Designing an antibody Fv against phosphomannomutase

The target is phosphomannomutase from Lacipirellula parvula, possibly a single domain of it: MNAAVATYSVPRTFAELPYTHSWLQICQHAERLGRAEITEFDTNLEGTWLRFECDGYQFSVGECGSRVQLTVNDSDCRAELLVEVTEHFAALLAPHMRHC

The starting heavy and light chains, each numbered sequentially, are: VH: QVQLQESGAEVMKPGASVKISCKATGYTLTDDDMEWVKQRPGHGLEWIGEIDPGDGDTYYNEKFKGKATFTADTSSNTAYMQLSSLTSEDSAVYYCARRESLTLYWGQGTTLTVSS VL: DIELTQSPATLSVTPGDSVSLSCRASQSVGINLHWYQQKSHESPRLLIKYTSILLSGIPSRFSGSGSGTDFTLSINSVETEDFGMYFCQQYNFENNTFGGGTKLEIK

Predicted starting complex, target first:
């Protein structure tokens, strides 16, 4: 990984999920990720997104067409945390996944 | 120990139907979706579709609509796939696979041979 | 639908060699790319989930890397028990997709 050399501390998209629930439900569900702290929720002409911090990383849940993208700042986030976040939101948003 | 036990090998005539069973042990069938996959030499692994055993909802690869029908019996913890109007193109190994989150845990496979 | 393309179709190697197997997705799958081993007359066995997480009991000579559309399974110092087929798989909350496989064979 050459994050510093990449010059683009751009969000790293690590998953896409179905957009099947309201943003209120998505925000409430983010709060149930026990180590997460919501840092921003915003809506403008370009879309809606939710940002939260977890284990020292900044995550974003953002509108992208008919789907929702999960992104993280691109510093050294471990794969296990990305999986945990993916599975957490999939439990709400993915109608073909194991139902919670 | 989670296990998927499929029914034994089948030899069938063209035009017949066959029903392959997939008995789950070590977990409750309704906890996860069940996937069905066809494997032939030269064709790799082909996803047939899936069933949610909890509500009976099924989703089929368009290629297999009308060929495959999925059911589940929660009282016996067993999923089923029926293949109809068999042809030689249906000769393959068929797998059931538990989808836990995004990954698959496979049964041992059922070899189906369709010959005249 | 997402297509997964594996290359090469066949790798012929001597035990002790290190190898890399490629899986390319037609569109981004994020980290949601998984690797299976299938030995002759057996069902597939999950080796690596979510690009890089080794399952318990899988030897540390196996590793995975990549993201988005380009993924690699690496085997450092191949052992005789490693020969067989390797498949990549993705599930995008609608469809399962499999790569065509890479056969790892002796010599």
């Amino acid at each position: 990984m050459n994050a510093a050399v990449a010059t683009y501390s751009v969000p790293r998209t690590f998953a896409e999920l179905p957009y099947t629930h309201s943003w209120l439900q998505i925000c409430q569900h983010a709060e149930r990720l026990g180590r997460a702290e919501i840092t921003e929720f915003d809506t403008n002409l370009e879309g809606t997104w939710l940002r939260f911090e977890c284990d020292g990383y900044q995550f974003s849940v953002g509108e992208c067409g008919s789907r929702v993208q999960l992104t993280v700042n691109d510093s050294d986030c471990r794969a296990e945390l990305l999986v945990e976040v993916t599975e957490h939101f999939a439990a709400l948003l993915a109608p073909h996944m194991r139902h919670c | 120990q989670v296990q998927l036990q499929e029914s034994g090998a089948e030899v069938m005539k063209p035009g017949a139907s066959v029903k392959i069973s997939c008995k789950a042990t070590g977990y409750t069938l309704t906890d996860d979706d069940m996937e069905w996959v066809k494997q032939r030499p030269g064709h790799g692994l082909e996803w047939i579709g899936e069933i949610d055993p909890g509500d009976g909802d099924t989703y089929y690869n368009e290629k297999f609509k009308g060929k495959a029908t999925f059911t589940a019996d929660t009282s016996s913890n067993t999923a089923y796939m029926q293949l109809s109007s068999l042809t030689s193109e249906d000769s393959a190994v068929y797998y059931c696979a538990r989808r836990e989150s995004l990954t698959l845990y496979w049964g041992q496979g059922t070899t189906l041979t369709v010959s005249s | 639908d997402i297509e997964l393309t594996q290359s090469p179709a066949t790798l012929s190697v001597t035990p002790g060699d290190s190898v890399s197997l490629s899986c390319r997705a037609s569109q981004s799958v994020g980290i949601n790319l998984h690797w299976y081993q299938q030995k002759s007359h057996e069902s597939p066995r999950l080796l690596i989930k979510y690009t890089s997480i080794l399952l318990s009991g899988i030897p540390s000579r196996f590793s995975g890397s990549g993201s988005g559309t380009d993924f690699t399974l690496s085997i450092n110092s191949v052992e005789t028990e490693d020969f067989g087929m390797y498949f990549c798989q993705q599930y995008n909350f609608e469809n399962n997709t499999f790569g065509g496989g890479t056969k790892l064979e002796i010599k």

Nothing here is measured in an experiment; all structures and binding effects are computational predictions.

The first candidate is light I31W, and its likely effect is much weaker binding than the starting design, which serves as the initial baseline. Light I31, in CDR-L1, forms a backbone-to-backbone hydrogen bond with target strand residue F14 and rests against both F14 and helix residue L82. With tryptophan there, no reliable bound arrangement emerges. The indole may be too large for the space between strand and helix. The replacement is dropped.

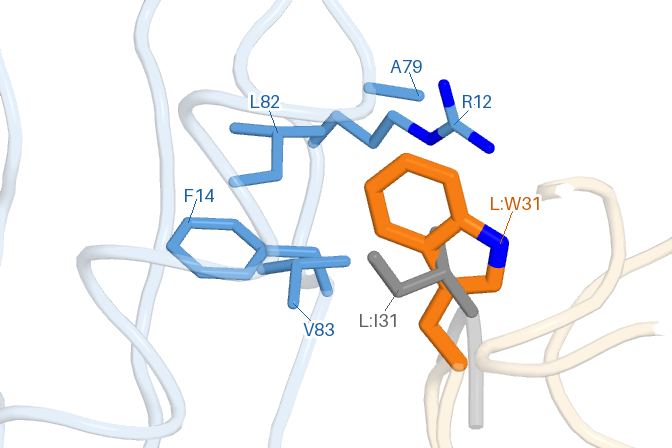
Light I31W near target F14, L82 and V83, with the old side chain in gray, the new one in orange and target residues in blue. Only one of the repeated predictions is pictured each time, with dashes for its possible hydrogen bonds; the description keeps to bonds found in a majority of the models.

Light N92F, applied to the baseline, yields a looser predicted binder. Light N92, in CDR-L3, makes a backbone hydrogen bond to target R67. Phenylalanine gives this up and lies against target E16, L17, P18 and R67, while neighboring light F93 loses touch with target L17, A90 and A94. The added ring seems to unsettle the loop more than its own contacts repay, so N92 stays.

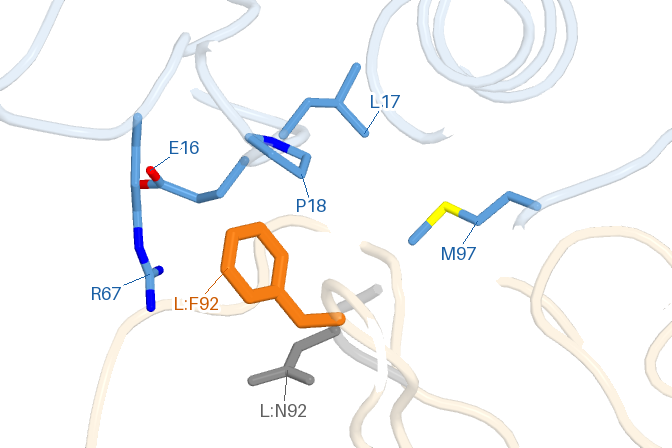
Light N92F among target E16, L17, P18, R67 and M97.

The candidate combining light I31K and light N32D shows a large loss in computed affinity. Before the change, light I31 engages target F14 and L82, and light N32 only grazes target F14, A15 and T86. Afterward, the complex cannot be modelled with confidence. Introducing charges against this largely nonpolar surface plausibly costs too much desolvation, although the two effects cannot be separated. Neither replacement is kept.

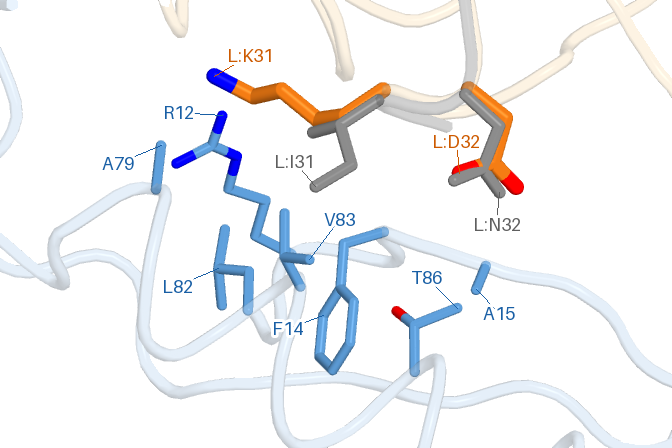
Light I31K and N32D, laid onto the earlier design's pose, near target F14, A15, L82 and T86.

With heavy S101A and light N32L in place, the binder is predicted to outbind the baseline. Heavy S101, in CDR-H3, sits against target E87 and hydrogen-bonds to it, whereas alanine only brushes target E87 and M97. Light position 32 goes from a marginal contact to a leucine seated on target A15. A nonpolar side chain suits that small hydrophobic neighbor, and the serine hydrogen bond appears expendable in this pairing, but neither replacement can be credited alone. Both enter the baseline.

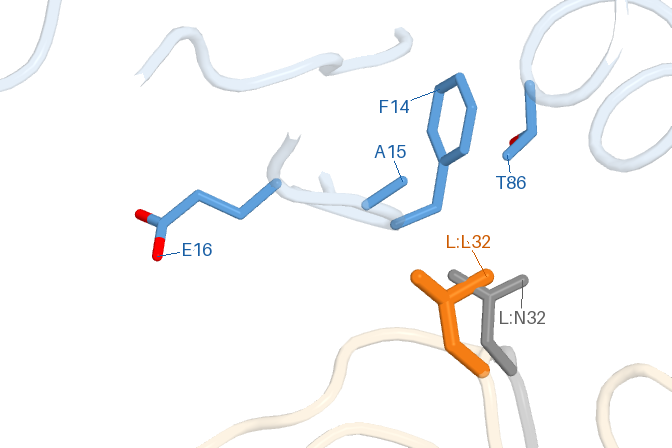
Light N32L beside target F14, A15, E16 and T86.

When heavy D52K and light L32G are applied, the hold on the target should weaken. Heavy D52, in CDR-H2, leans on target H96, while lysine puts a positive charge close to target R98. Glycine at light 32 gives up the contact with target A15, and heavy D33 also loses its contact with target H96. Charge repulsion and lost nonpolar contact could each contribute. The baseline is unchanged.

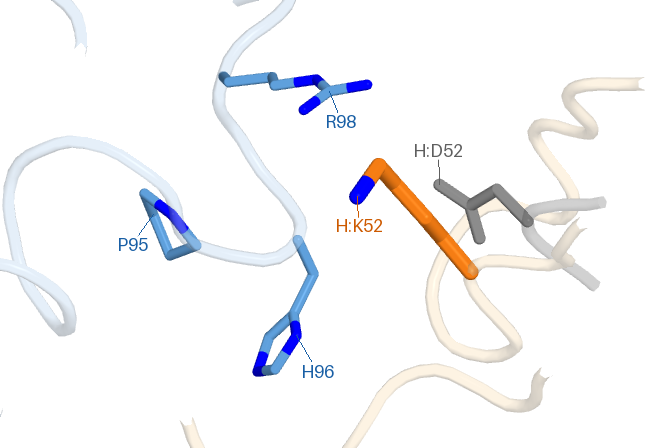
Heavy D52K near target P95, H96 and R98.

The likely effect of light G30F is that binding gets stronger. Glycine at this CDR-L1 position scarcely reaches target T13 and F14, but phenylalanine lies along the strand across T13, F14, A15 and E16. Light I31 loses its contact with target L82 in the process. The broad ring presumably covers surface that glycine leaves exposed, outweighing that loss. This candidate becomes the baseline.

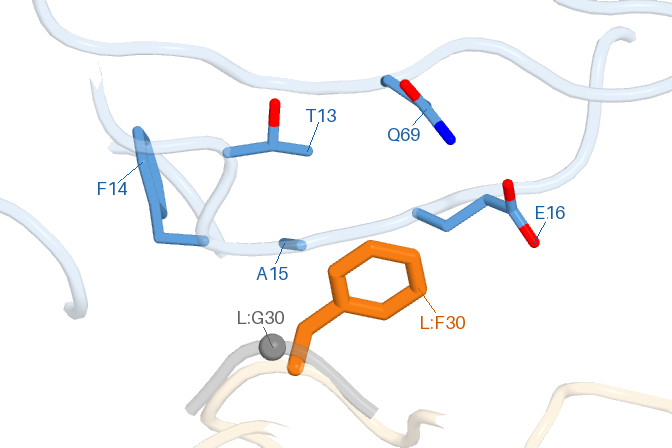
Light G30F alongside target T13, F14, A15, E16 and Q69.

Light I31F, applied to this baseline, yields a binder of about equal predicted strength. Isoleucine touches target F14 and shares a backbone hydrogen bond with it. Phenylalanine lacks that bond but spans target F14, L82 and V83. Elsewhere, light F93 trades target M97 for A90, and heavy D52 loses a hydrogen bond to target H96. Gains and losses seem to cancel. The site thus accepts a phenyl ring, at least alongside light F30 and L32, which the tryptophan candidate lacks. I31 is retained.

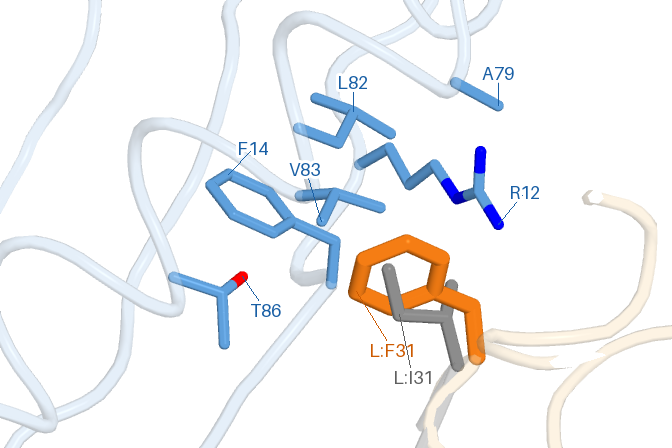
Light I31F near target F14, L82, V83 and T86.

Candidate light N92D shows essentially no change in computed affinity. Aspartate keeps the backbone hydrogen bond to target R67, as is reasonable for a side chain shaped so much like asparagine. Its charge adds no salt bridge, and light E94 loses its own with R67. The contacts of heavy D52 with target H96 and light F93 with target M97 also lapse, without evident cost. Small polar residues appear to fit here better than phenylalanine. The baseline keeps N92.

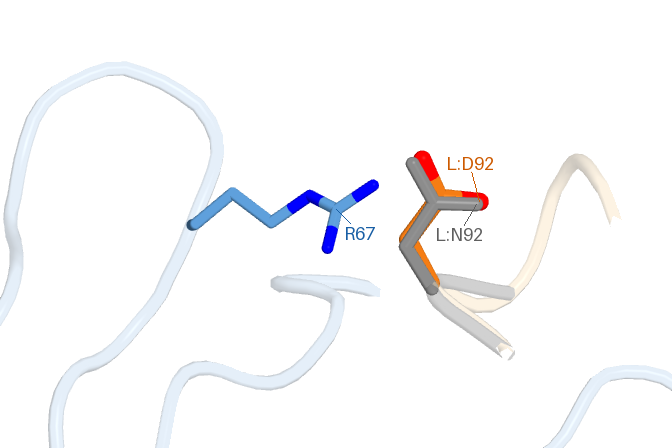
Light N92D next to target R67.

With heavy G54E and light I53V in place, the binder is expected to match the baseline. Heavy position 54, in CDR-H2, makes no lasting target contact as either glycine or glutamate. Light I53, in CDR-L2, touches target helix residues A79 and E80, and the shorter valine reaches only A79, while light I31 regains target L82. These small shifts at the edge of the interface seem to matter little together. Neither replacement is carried forward.

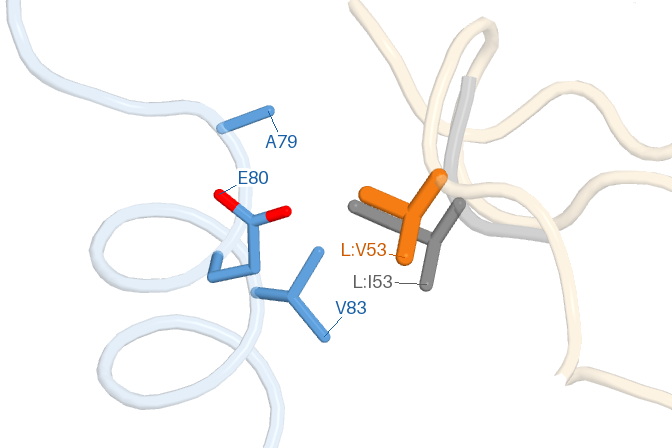
Light I53V near target A79, E80 and V83.

When heavy D55Y is applied, binding to the target should strengthen. The aspartate, in CDR-H2, has no persistent partner, whereas tyrosine settles against target H99. The surrounding contacts reorganize as well. Heavy D33 and D52 release target H96, and D52 now rests on target P95, forms a salt bridge with R98 and hydrogen-bonds to H99. An aromatic ring is a natural partner for histidine, and it may also help position D52 against this last stretch of target helix. Y55 joins the baseline.

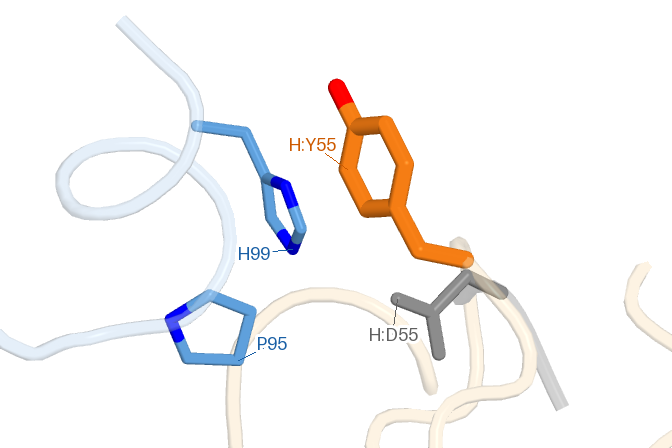
Heavy D55Y beside target P95 and H99.

The likely effect of light F30V is that binding gets weaker. Phenylalanine covers target T13 through E16, while valine reaches only F14, and light I31 loses its backbone hydrogen bond to F14. Hydrophobicity alone therefore seems insufficient at light 30; the reach and flat face of the ring probably matter too. F30 stays.

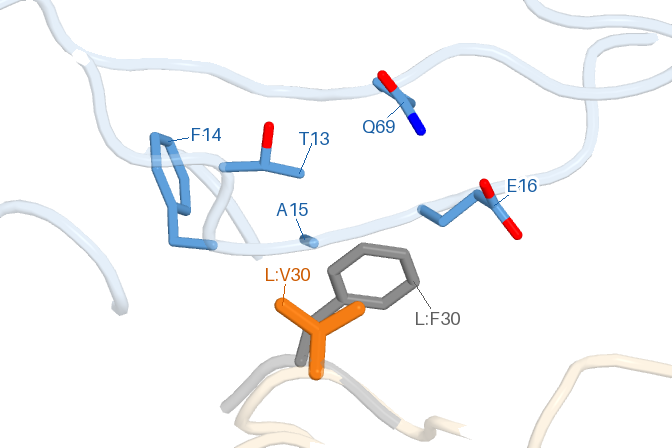
Light F30V alongside target T13, F14, A15, E16 and Q69.

Light Y50N and light I53V, applied together, yield a looser binder in the prediction. Light Y50, in CDR-L2, lies against target V83 and E87 and hydrogen-bonds to E87. Asparagine keeps the hydrogen bond and the V83 contact but no longer lies against E87. Light 53, which in this baseline touches target A79, E80 and V83, retains only V83. A new backbone hydrogen bond from heavy D31 to target H96 and a contact between light I31 and target L82 do not compensate. Since I53V is tolerated in the earlier pairing, suspicion falls on the missing tyrosine ring, though it is not tested alone. Both replacements are dropped.

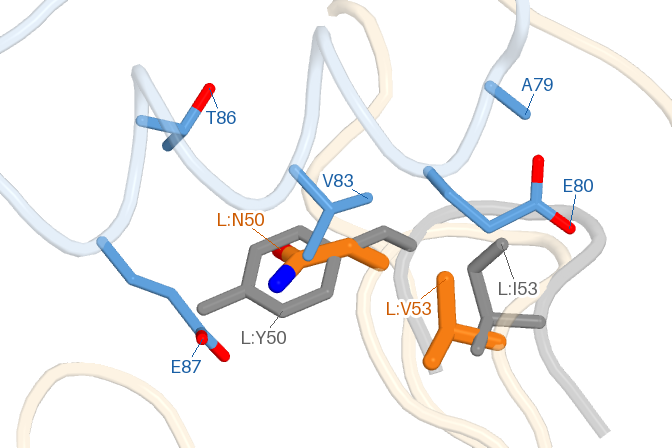
Light Y50N and I53V along target A79, E80, V83, T86 and E87.

Candidate light F93D shows no appreciable change in predicted affinity. The CDR-L3 phenylalanine nestles against target L17, P18 and L93, and aspartate exchanges these contacts for a salt bridge with target R67. Light N92 and E94 both lose their bonds to R67. Light Y50 loses its hydrogen bond to target E87 but gains contact with T86, and heavy D31 gains a backbone hydrogen bond to target H96. The contacts do not fully explain why so much change balances out, but either chemistry seems workable here. The baseline keeps F93.

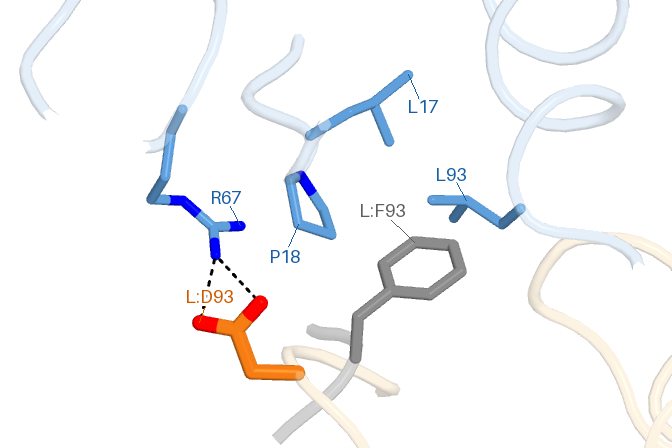
Light F93D among target L17, P18, R67 and L93.

With heavy Y55L in place, the binder is predicted to underperform the baseline. Tyrosine rests on target H99, while leucine finds no stable contact. Heavy D52 also loses its contact with target P95 and its hydrogen bond to H99, and the more distant salt bridge between light framework residue K49 and target E87 disappears. As neither aspartate nor leucine engages H99, the benefit probably depends on tyrosine's ring or length. Y55 is retained.

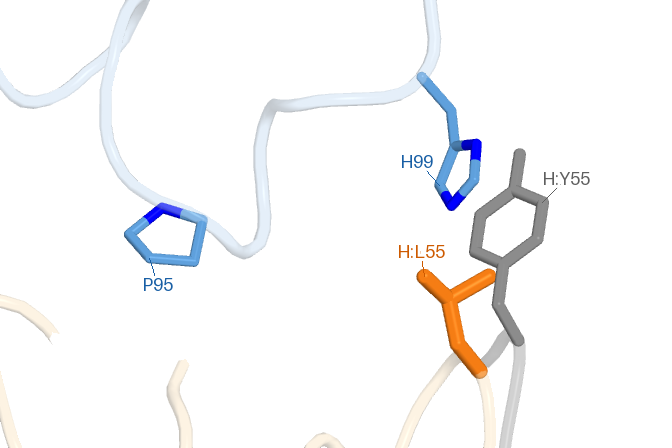
Heavy Y55L near target P95 and H99.

When heavy D33L and light F30N are applied, binding should weaken. Heavy D33, in CDR-H1, forms a salt bridge with target R98, which leucine exchanges for contact with target P95. Asparagine at light 30 touches target F14 and A15 but misses T13 and E16. Light I31 regains target L82, and heavy R99 no longer sits near the like charge of target R98, yet these changes are not enough. Reduced strand coverage fits the valine result, although the lost salt bridge may share responsibility. Neither replacement is kept.

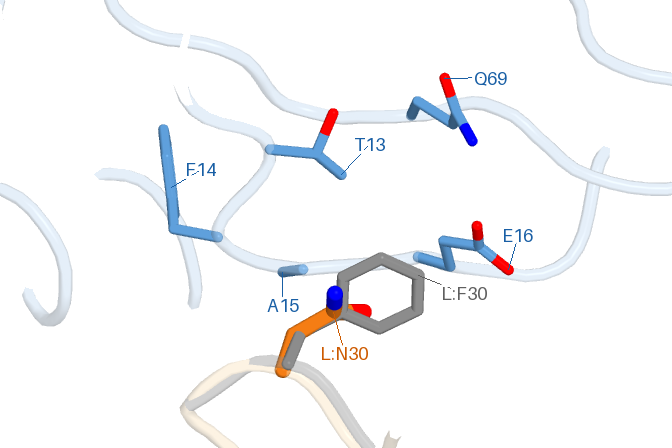
Light F30N alongside target T13, F14, A15, E16 and Q69.

The best design overall carries heavy D55Y and S101A with light G30F and N32L. It is predicted to bind far better than the starting design, with a confidently modelled interface.

Its sequences are: VH: QVQLQESGAEVMKPGASVKISCKATGYTLTDDDMEWVKQRPGHGLEWIGEIDPGYGDTYYNEKFKGKATFTADTSSNTAYMQLSSLTSEDSAVYYCARREALTLYWGQGTTLTVSS VL: DIELTQSPATLSVTPGDSVSLSCRASQSVFILLHWYQQKSHESPRLLIKYTSILLSGIPSRFSGSGSGTDFTLSINSVETEDFGMYFCQQYNFENNTFGGGTKLEIK

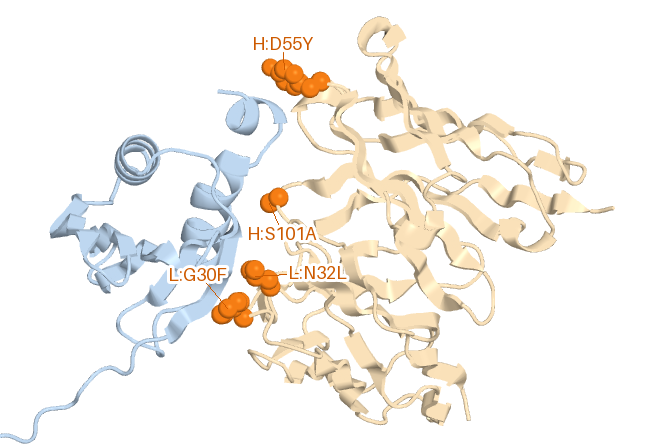
The whole final complex, with the target in pale blue, the binder in pale orange and side chains that differ from the start as orange spheres.

For this target, the predictions favor nonpolar coverage of the T13 to E16 strand by CDR-L1. That means a broad aromatic ring at light 30, isoleucine or phenylalanine at light 31, and leucine at light 32, whose benefit is seen only together with heavy S101A. Along the target helix from A79 to E87, the favored arrangement keeps tyrosine at light 50 and an aliphatic residue at light 53, with light K49 pairing with target E87. Near target R67, light 92 suits asparagine or aspartate, and light 93 accepts phenylalanine or aspartate. At target P95 to H99, the predictions favor tyrosine at heavy 55 against H99, with acidic residues at heavy 33 and 52 facing R98.

They disfavor tryptophan at light 31, a bulky ring at light 92, smaller side chains at light 30 and leucine at heavy 55. On the less certain evidence of paired replacements, they also argue against charges at light 31 and 32, glycine at light 32, losing the ring at light 50, and removing or reversing the negative charges that face target R98.